# A helical minibinder against a Streptosporangiales 8-oxo-dGTP diphosphatase

The starting design is a 93-residue minibinder of four helices that rests mainly through its second helix on the target, an 8-oxo-dGTP diphosphatase from Streptosporangiales. All structures and binding effects described here are computed rather than measured.

Target sequence: MRLHRHRDQHARPGPQHPRLAARRDYPASVTTASGLDIHQLHADADRDGITKLVVGAIVHTDGQVLILRRSAEDTFMAGIEELPSGGVEPGENLLTALERELAEEIGWTGPLTLDPGFVTHFDYISGSGRKARQYTFGLAHHGRPIVLSTEHTAHRWLHPADLTDSDVTDETAQVIRDWTAA

Starting design: MKEELKEEIKEKIKEIIEYIDKIADSIPEKVDRYLAIMRSILYKALETGEIPEEDEENLEEFIESGSKKNDENLQKLGEMFDEALDVVEEYLD

Here is the predicted structure of the unmutated complex.
């Protein structure tokens, strides 16, 4: 498994999140099937002082990556293109959150089969000052229709060689590059 | 005096952070990340004594789009950032 190294941590102390103890008992089959250790990803975040988790997805087909264009009515980031992504809610582990976000944002149905050995992350400070980490996973698109929520107005399949022809952020571009290098 | 404006900017930023925390469950994650960027522009202005044109344009666009939100919490955030920017601009004069 190739797990990206997290960035250097703030020296800022914070209370340990209760380690998401209610969600620490992950199904062993998830670890074996994908080669990803979801429990370890949570433990890494806890060790690094992360108190806010976000999940993202490289949904891919034929070497191309699904990107979504944000709605102008979603206001603050109109016109930006992005990966499907969202925050981990109380009571969720990373995979439960990923399933929910894909269902909500692109109408995903059925099980998630994650790309073996791929996860990458980046850290940031949230609007409320919490240390946050986004873990991004890869998975092949199952071929069923993409059904967008009102948060997005369009979708397209982007070849990574054409990243300069997209409106993704620098962090999103790096996530896509990490995927191509994996 | 400049020191009074500096303290007022700090208070405006604190109010923004507290409000974001108060409504955190209702803020989409992507909006939260964008708010963190906008907040960092205010801190940078305070610490360096200037605001790069690109950063100011981004913050002004954020503020101007606030009146078009269908979310009262996001509208309030736009107003709070607008008030903070007003004080920053006075501080930088």
């Amino acid at each position: 498994m190739r797990l990206h190294r997290h960035r250097d941590q703030h020296a800022r102390p914070g209370p340990q999140h209760p380690r998401l103890a209610a969600r620490r008992d992950y199904p062993a089959s998830v670890t074996t099937a994908s080669g990803l250790d979801i429990h370890q990803l949570h433990a890494d975040a806890d060790r690094d002082g992360i108190t806010k988790l976000v999940v993202g997805a490289i949904v891919h087909t034929d070497g191309q990556v699904l990107i979504l264009r944000r709605s102008a009515e979603d206001t603050f980031m109109a016109g930006i293109e992005e990966l499907p992504s969202g925050g981990v809610e109380p009571g969720e582990n990373l995979l439960t959150a990923l399933e929910r976000e894909l269902a909500e944002e692109i109408g995903w149905t059925g099980p998630l089969t994650l790309d073996p050995g791929f996860v990458t992350h980046f850290d940031y400070i949230s609007g409320s000052g919490r240390k946050a980490r986004q873990y991004t996973f890869g998975l092949a698109h199952h071929g069923r229709p993409i059904v967008l929520s009102t948060e997005h107005t369009a979708h397209r399949w982007l070849h990574p060689a054409d990243l300069t022809d997209s409106d993704v952020t620098d962090e999103t571009a790096q996530v896509i590059r990490d995927w191509t290098a994996a | 005096m400049k020191e009074e404006l500096k303290e007022e900017i700090k208070e405006k930023i604190k109010e923004i952070i507290e409000y974001i925390d108060k409504i955190a469950d209702s803020i989409p994650e992507k909006v939260d990340r964008y708010l963190a960027i906008m907040r960092s522009i205010l801190y940078k202005a305070l610490e360096t004594g200037e605001i790069p044109e690109e950063d100011e344009e981004n913050l002004e666009e954020f503020i101007e789009s606030g009146s078009k939100k269908n979310d009262e919490n996001l509208q309030k955030l736009g107003e709070m950032f607008d008030e903070a920017l007003d004080v920053v601009e006075e501080y930088l004069d």

Residues belong to the binder unless identified as the target's. On helix 2, E29 and D32 form salt bridges with target K52, K30 with target E82 and E105, and R33 with target E171. To one side, V31, Y34, F62, K69 and L74 surround target F76. To the other, I17, I20, A36 and R39 meet the target's 125–128 segment, where a strand runs into a loop. Each trial modifies the best design so far, called the parent.

## The target loops at F76 and G127

Trial 1, V31E/F62Y/S65E, is expected to reduce affinity. In the parent, V31 and F62 lie against target F76, and S65 grazes it. The variant cannot be placed reliably on the target, but carboxylates and an added hydroxyl plausibly suit this nonpolar ring poorly.

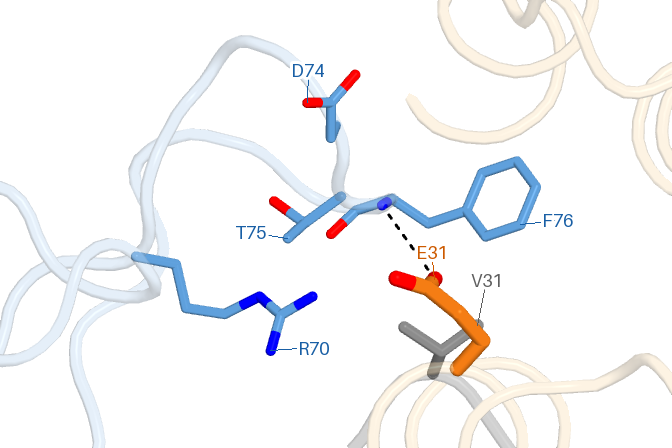
V31E beside target R70, D74, T75 and F76, with the old side chain gray, the new one orange and target residues blue. Here and below, any dashes link polar atoms that lie close in one sampled model; the description keeps to bonds found in a majority of the models.

Trial 2, D32Q/K69Y, gives a large predicted loss. D32 normally pairs with target K52 and hydrogen-bonds to the backbone of target G127, while K69 rests on target F76. Neutral glutamine cannot keep the salt bridge, although without a dependable model neither substitution can be singled out.

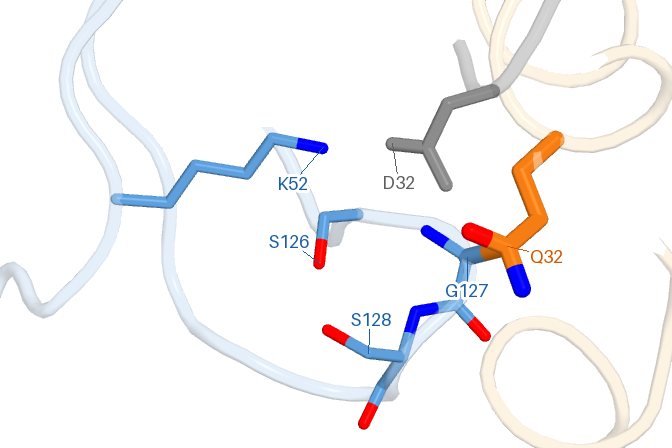
D32Q with target K52, S126, G127 and S128.

In trial 3, Y34W/F62I is expected to reduce affinity sharply. Both original rings touch target F76, and Y34 also meets target M77. Enlarging one ring and removing the other may spoil the fit, though the variant's placement is uncertain.

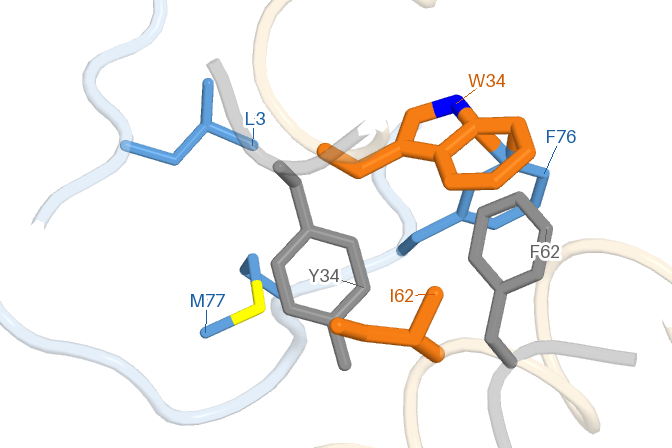
Y34W/F62I with target L3, F76 and M77.

Trial 4, I20T/L35I, gives a large predicted gain and becomes the parent. T20 keeps the contacts with target G127 and S128, and I35 settles against target G127, which leucine only skimmed. Elsewhere, D32 gains a hydrogen bond to the backbone of target S128, and Y34 trades target F76 for target R70 and I80, while I17 leaves target S128 and K30 no longer lies against target R70. A closer fit around the glycine loop may explain the gain, which belongs to the pair jointly.

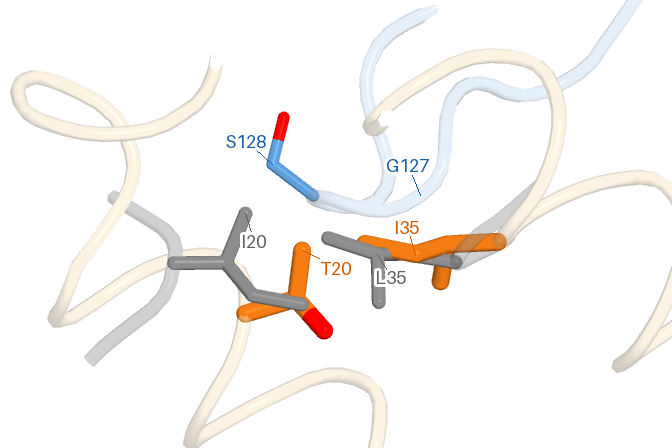
I20T/L35I beside target G127 and S128.

## The charged centre and its aromatic flank

A large predicted loss follows D32Q/F62E in trial 5. The parent's D32 engages target K52 and the backbone of target G127 and S128, while F62 covers target F76 and M77. No reliable complex emerges, perhaps because a charge is removed where it has a partner and another added in nonpolar surroundings.

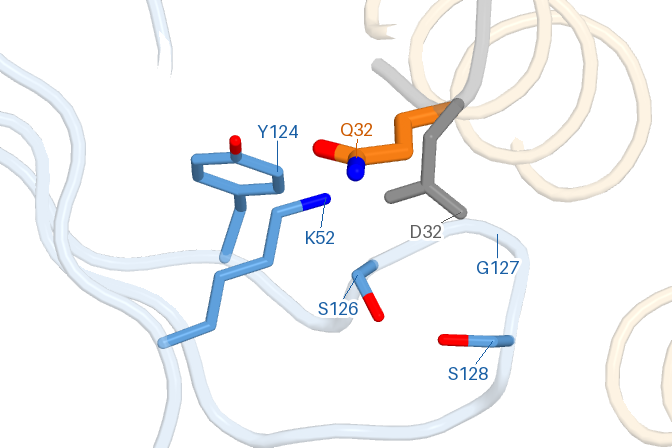
D32Q laid onto the earlier design's pose, with target K52, Y124 and S126–S128.

Trial 6, K69E/L74E, is expected to reduce affinity greatly. Both original side chains contact target F76, and K69 also hydrogen-bonds to the backbone of target T75. The new arrangement is unresolved, but glutamates may be costly to bury against the ring and repelled by target E73 and D74.

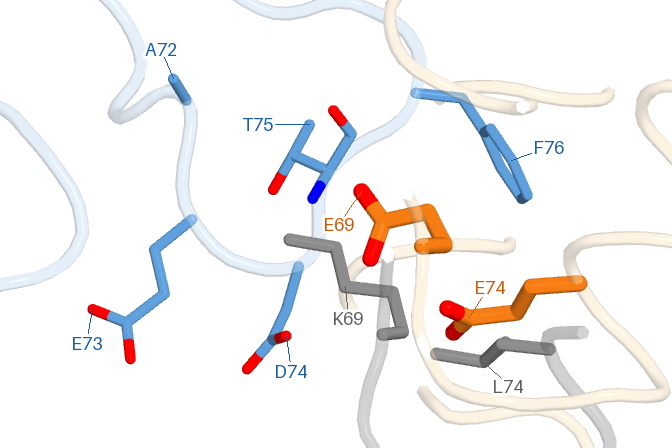
K69E/L74E along target A72–F76.

For K30E/F62I, trial 7, the predicted loss is also large, and no trustworthy pose results. K30 bridges to target E82 and E105, so reversing its charge probably turns attraction into repulsion, despite nearby target R70. Removing the F62 ring from target F76 and M77 may contribute.

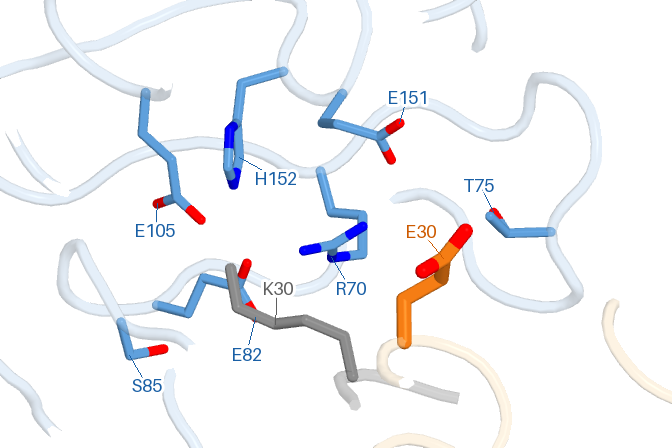
K30E among target R70, E82, S85 and E105.

Trial 8, T20S/R33I, is expected to reduce affinity markedly. R33 lies against target F122 and hydrogen-bonds to target Q134 and T169, whereas I33 finds no lasting partner. S20 exchanges threonine's packing for a hydrogen bond to the backbone of target G127, and the binder shifts. Losing arginine's reach and polar tip is a likely factor, though it is not isolated.

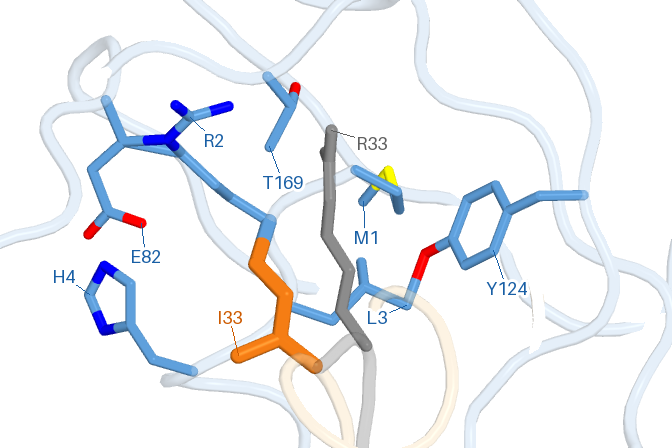
R33I with target M1–H4, E82, Y124 and T169.

## The supporting helices and the rim near target S128

Trial 9, L77I/V87L, is expected to enhance affinity, and both substitutions are carried forward. Neither helix 4 position contacts the target steadily, before or after. The binder shifts, bringing D32 against target G127 and loosening the packing of K30 against target E82. The contacts do not clearly explain the gain.

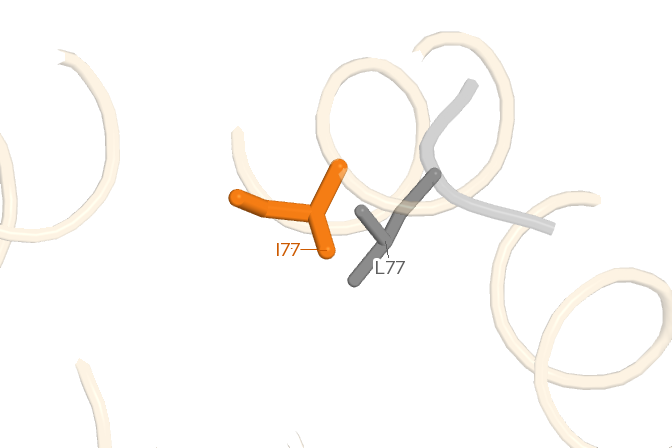
L77I, with no target residue close enough to be drawn.

With A24E/P28S, trial 10 leaves predicted affinity essentially unchanged, and the parent stays. A24 only brushes target S128, whereas E24 hydrogen-bonds to it and forms a salt bridge with target R130. Position 28 has no steady contact in either form. In the shifted pose E29 loses its salt bridge to target K52, which may offset the additions.

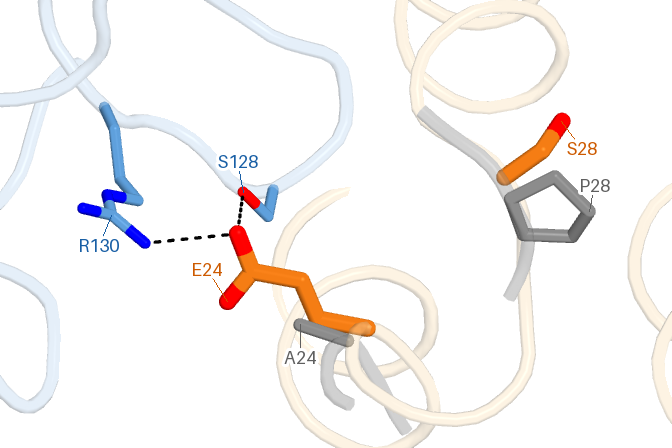
A24E/P28S with target S128 and R130.

Trial 11, T20I/A24G, brings a large predicted loss. I20 touches target G127 and S128 as threonine does, G24 gives up a marginal contact with target S128, and the pose moves. These contacts explain little; extra bulk at position 20 or glycine's flexibility could be responsible.

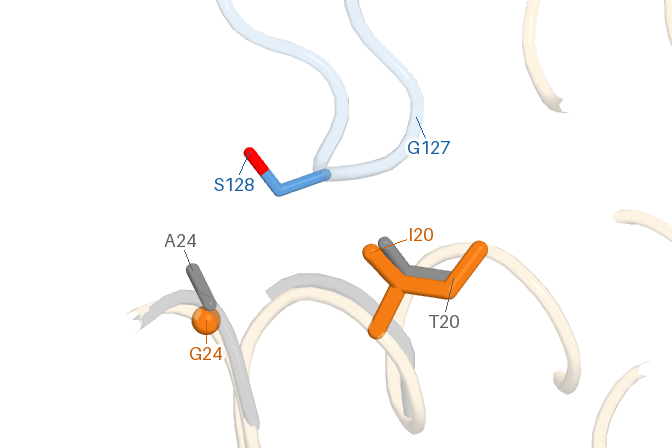
T20I/A24G beside target G127 and S128.

## Helix 2 and the loop leading into it

In trial 12, Y34I/E61Q is expected to reduce affinity substantially. Y34 nestles among target R70, M77 and I80 and hydrogen-bonds to target E82, while E61 scarcely reaches target A78. The variant has no dependable pose, but loss of the tyrosine's ring and hydroxyl seems the likelier cause.

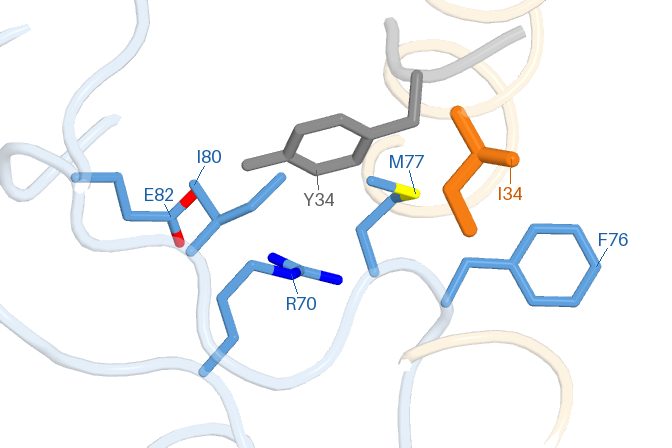
Y34I laid onto the earlier design's pose, with target R70, F76, M77, I80 and E82.

Trial 13, A36V/N58D, yields a large predicted loss. V36 adds target Y124 to alanine's contact with target S126, and D58 keeps target M77 but loses target M1. As the binder shifts, the main-chain hydrogen bond between D32 and target G127 disappears, as does packing by K30 on target S85 and Y34 on target R70. The bulkier valine may wedge the helix out of position.

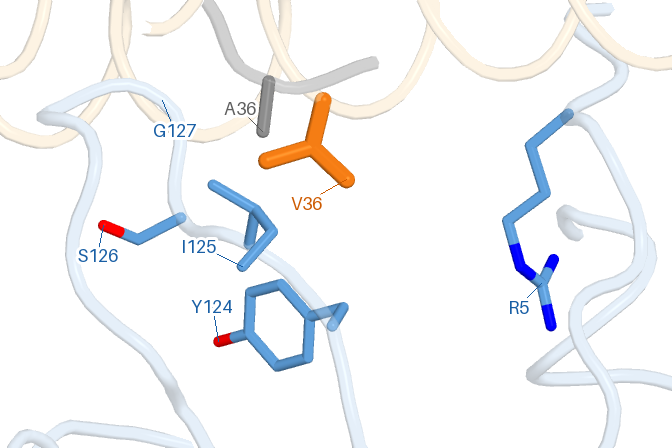
A36V with target R5 and Y124–G127.

Trial 14, A24E/Y43E/K69A, yields a predicted gain and becomes the parent. Where alanine only brushed target S128, E24 hydrogen-bonds to it and bridges to target K52 and R130. E43 gives up tyrosine's contacts with target D8 and H10, and A69 drops lysine's now faint contacts with target E73–F76. The pose shifts, restoring K30's packing against target E82. Since A24E brought no net change in trial 10, any benefit from it probably depends on the accompanying substitutions and pose.

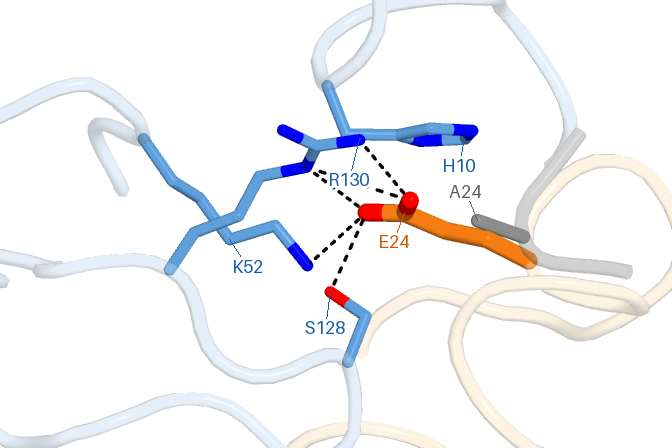
A24E with target H10, K52, S128 and R130.

S26Q/I27M/D32E, in trial 15, is expected to reduce affinity. Positions 26 and 27 remain without stable target contacts. E32 keeps the salt bridge to target K52, but its hydrogen bonding moves from target G127 to target S128, which E24 no longer holds. This suggests that length matters at position 32 as well as charge.

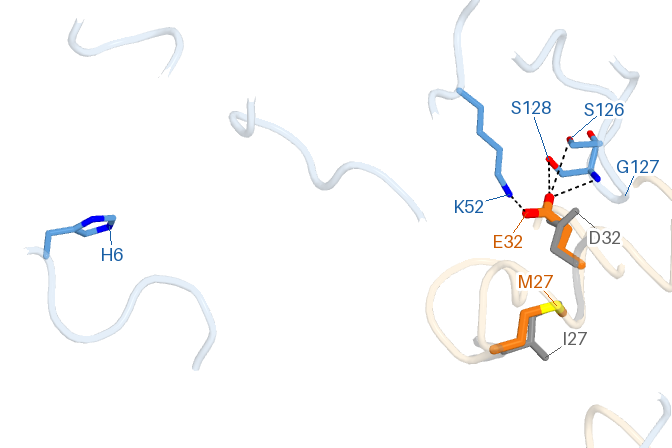
D32E and I27M with target H6, K52 and S126–S128.

Trial 16, D21Y/K30E/D32Y, produces a large predicted loss. In the parent, D21 touches target S128, K30 pairs with target E82, and D32 with target K52. The variant cannot be positioned with confidence, plausibly because neither charge pair can survive.

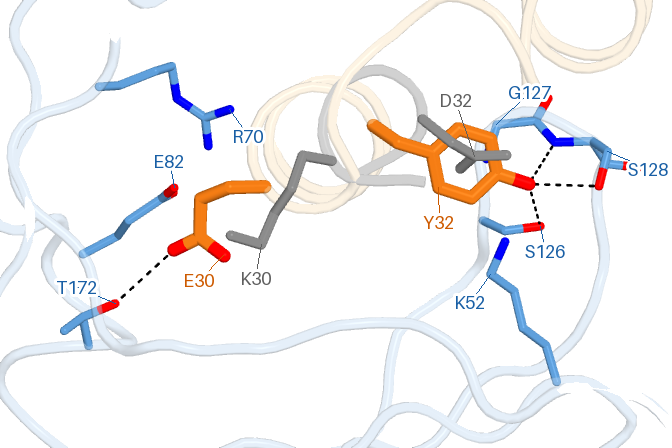
K30E and D32Y with target K52, R70, E82 and S126–S128.

In trial 17, D25S/E29Y/K30D is expected to reduce affinity severely. S25 just reaches target G87. Y29 forfeits the salt bridge to target K52, lying instead against target F122 and Y124 and hydrogen-bonding to target T169 and E171. D30 pairs with target R70 but sits near the like charge of target E82. E24 also loses target K52, and M38 and F62 leave target M77, so the new contacts apparently fail to replace the old.

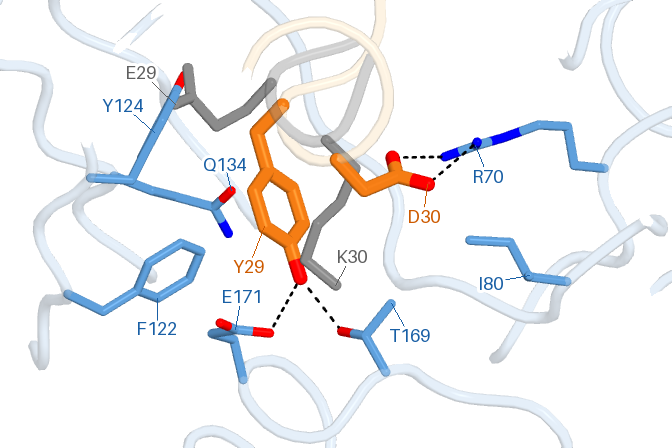
E29Y and K30D, with the old binder laid onto the new pose, near target R70, F122, Y124, T169 and E171.

## The interface as a whole

The best design is that of trial 14. It carries I20T/A24E/L35I/Y43E/K69A/L77I/V87L, a large predicted gain over the start, and its interface is modelled with confidence.

Final design: MKEELKEEIKEKIKEIIEYTDKIEDSIPEKVDRYIAIMRSILEKALETGEIPEEDEENLEEFIESGSKANDENLQKIGEMFDEALDLVEEYLD

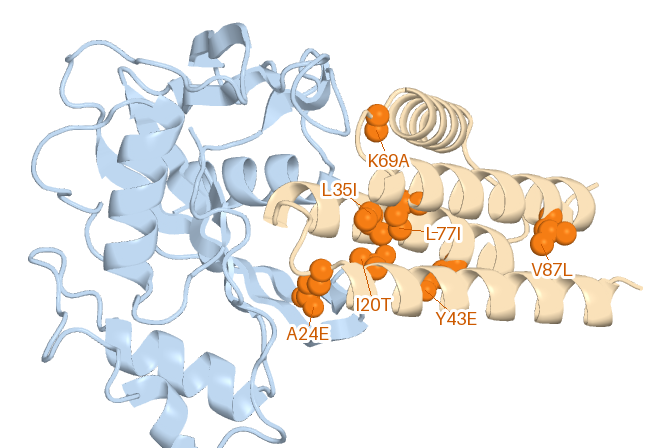
The final complex, with the target pale blue, the binder pale orange and side chains that differ from the start as orange spheres.

Because substitutions were always made together, preferences at single positions are inferences. The predictions favor a second helix that complements the target's charges: E29 and a short, acidic D32 facing target K52, lysine at 30 facing target E82, and a long, basic R33 reaching across target F122 and Y124 to E171. Around target S126–S128 they favor a close fit, with T20 and I35 together, a small A36, and hydrogen bonds from D32 and R39 to the target backbone. In a suitable pose, glutamate at 24 extends this network to target R130.

Target F76 and M77 are best matched by the largely nonpolar V31, M38, F62 and L74, with tyrosine at 34 linking this patch to target E82. The predictions disfavor adding acids around target F76, reversing the charge at 30, neutralizing or lengthening D32, enlarging A36, and replacing the rings at 34 and 62.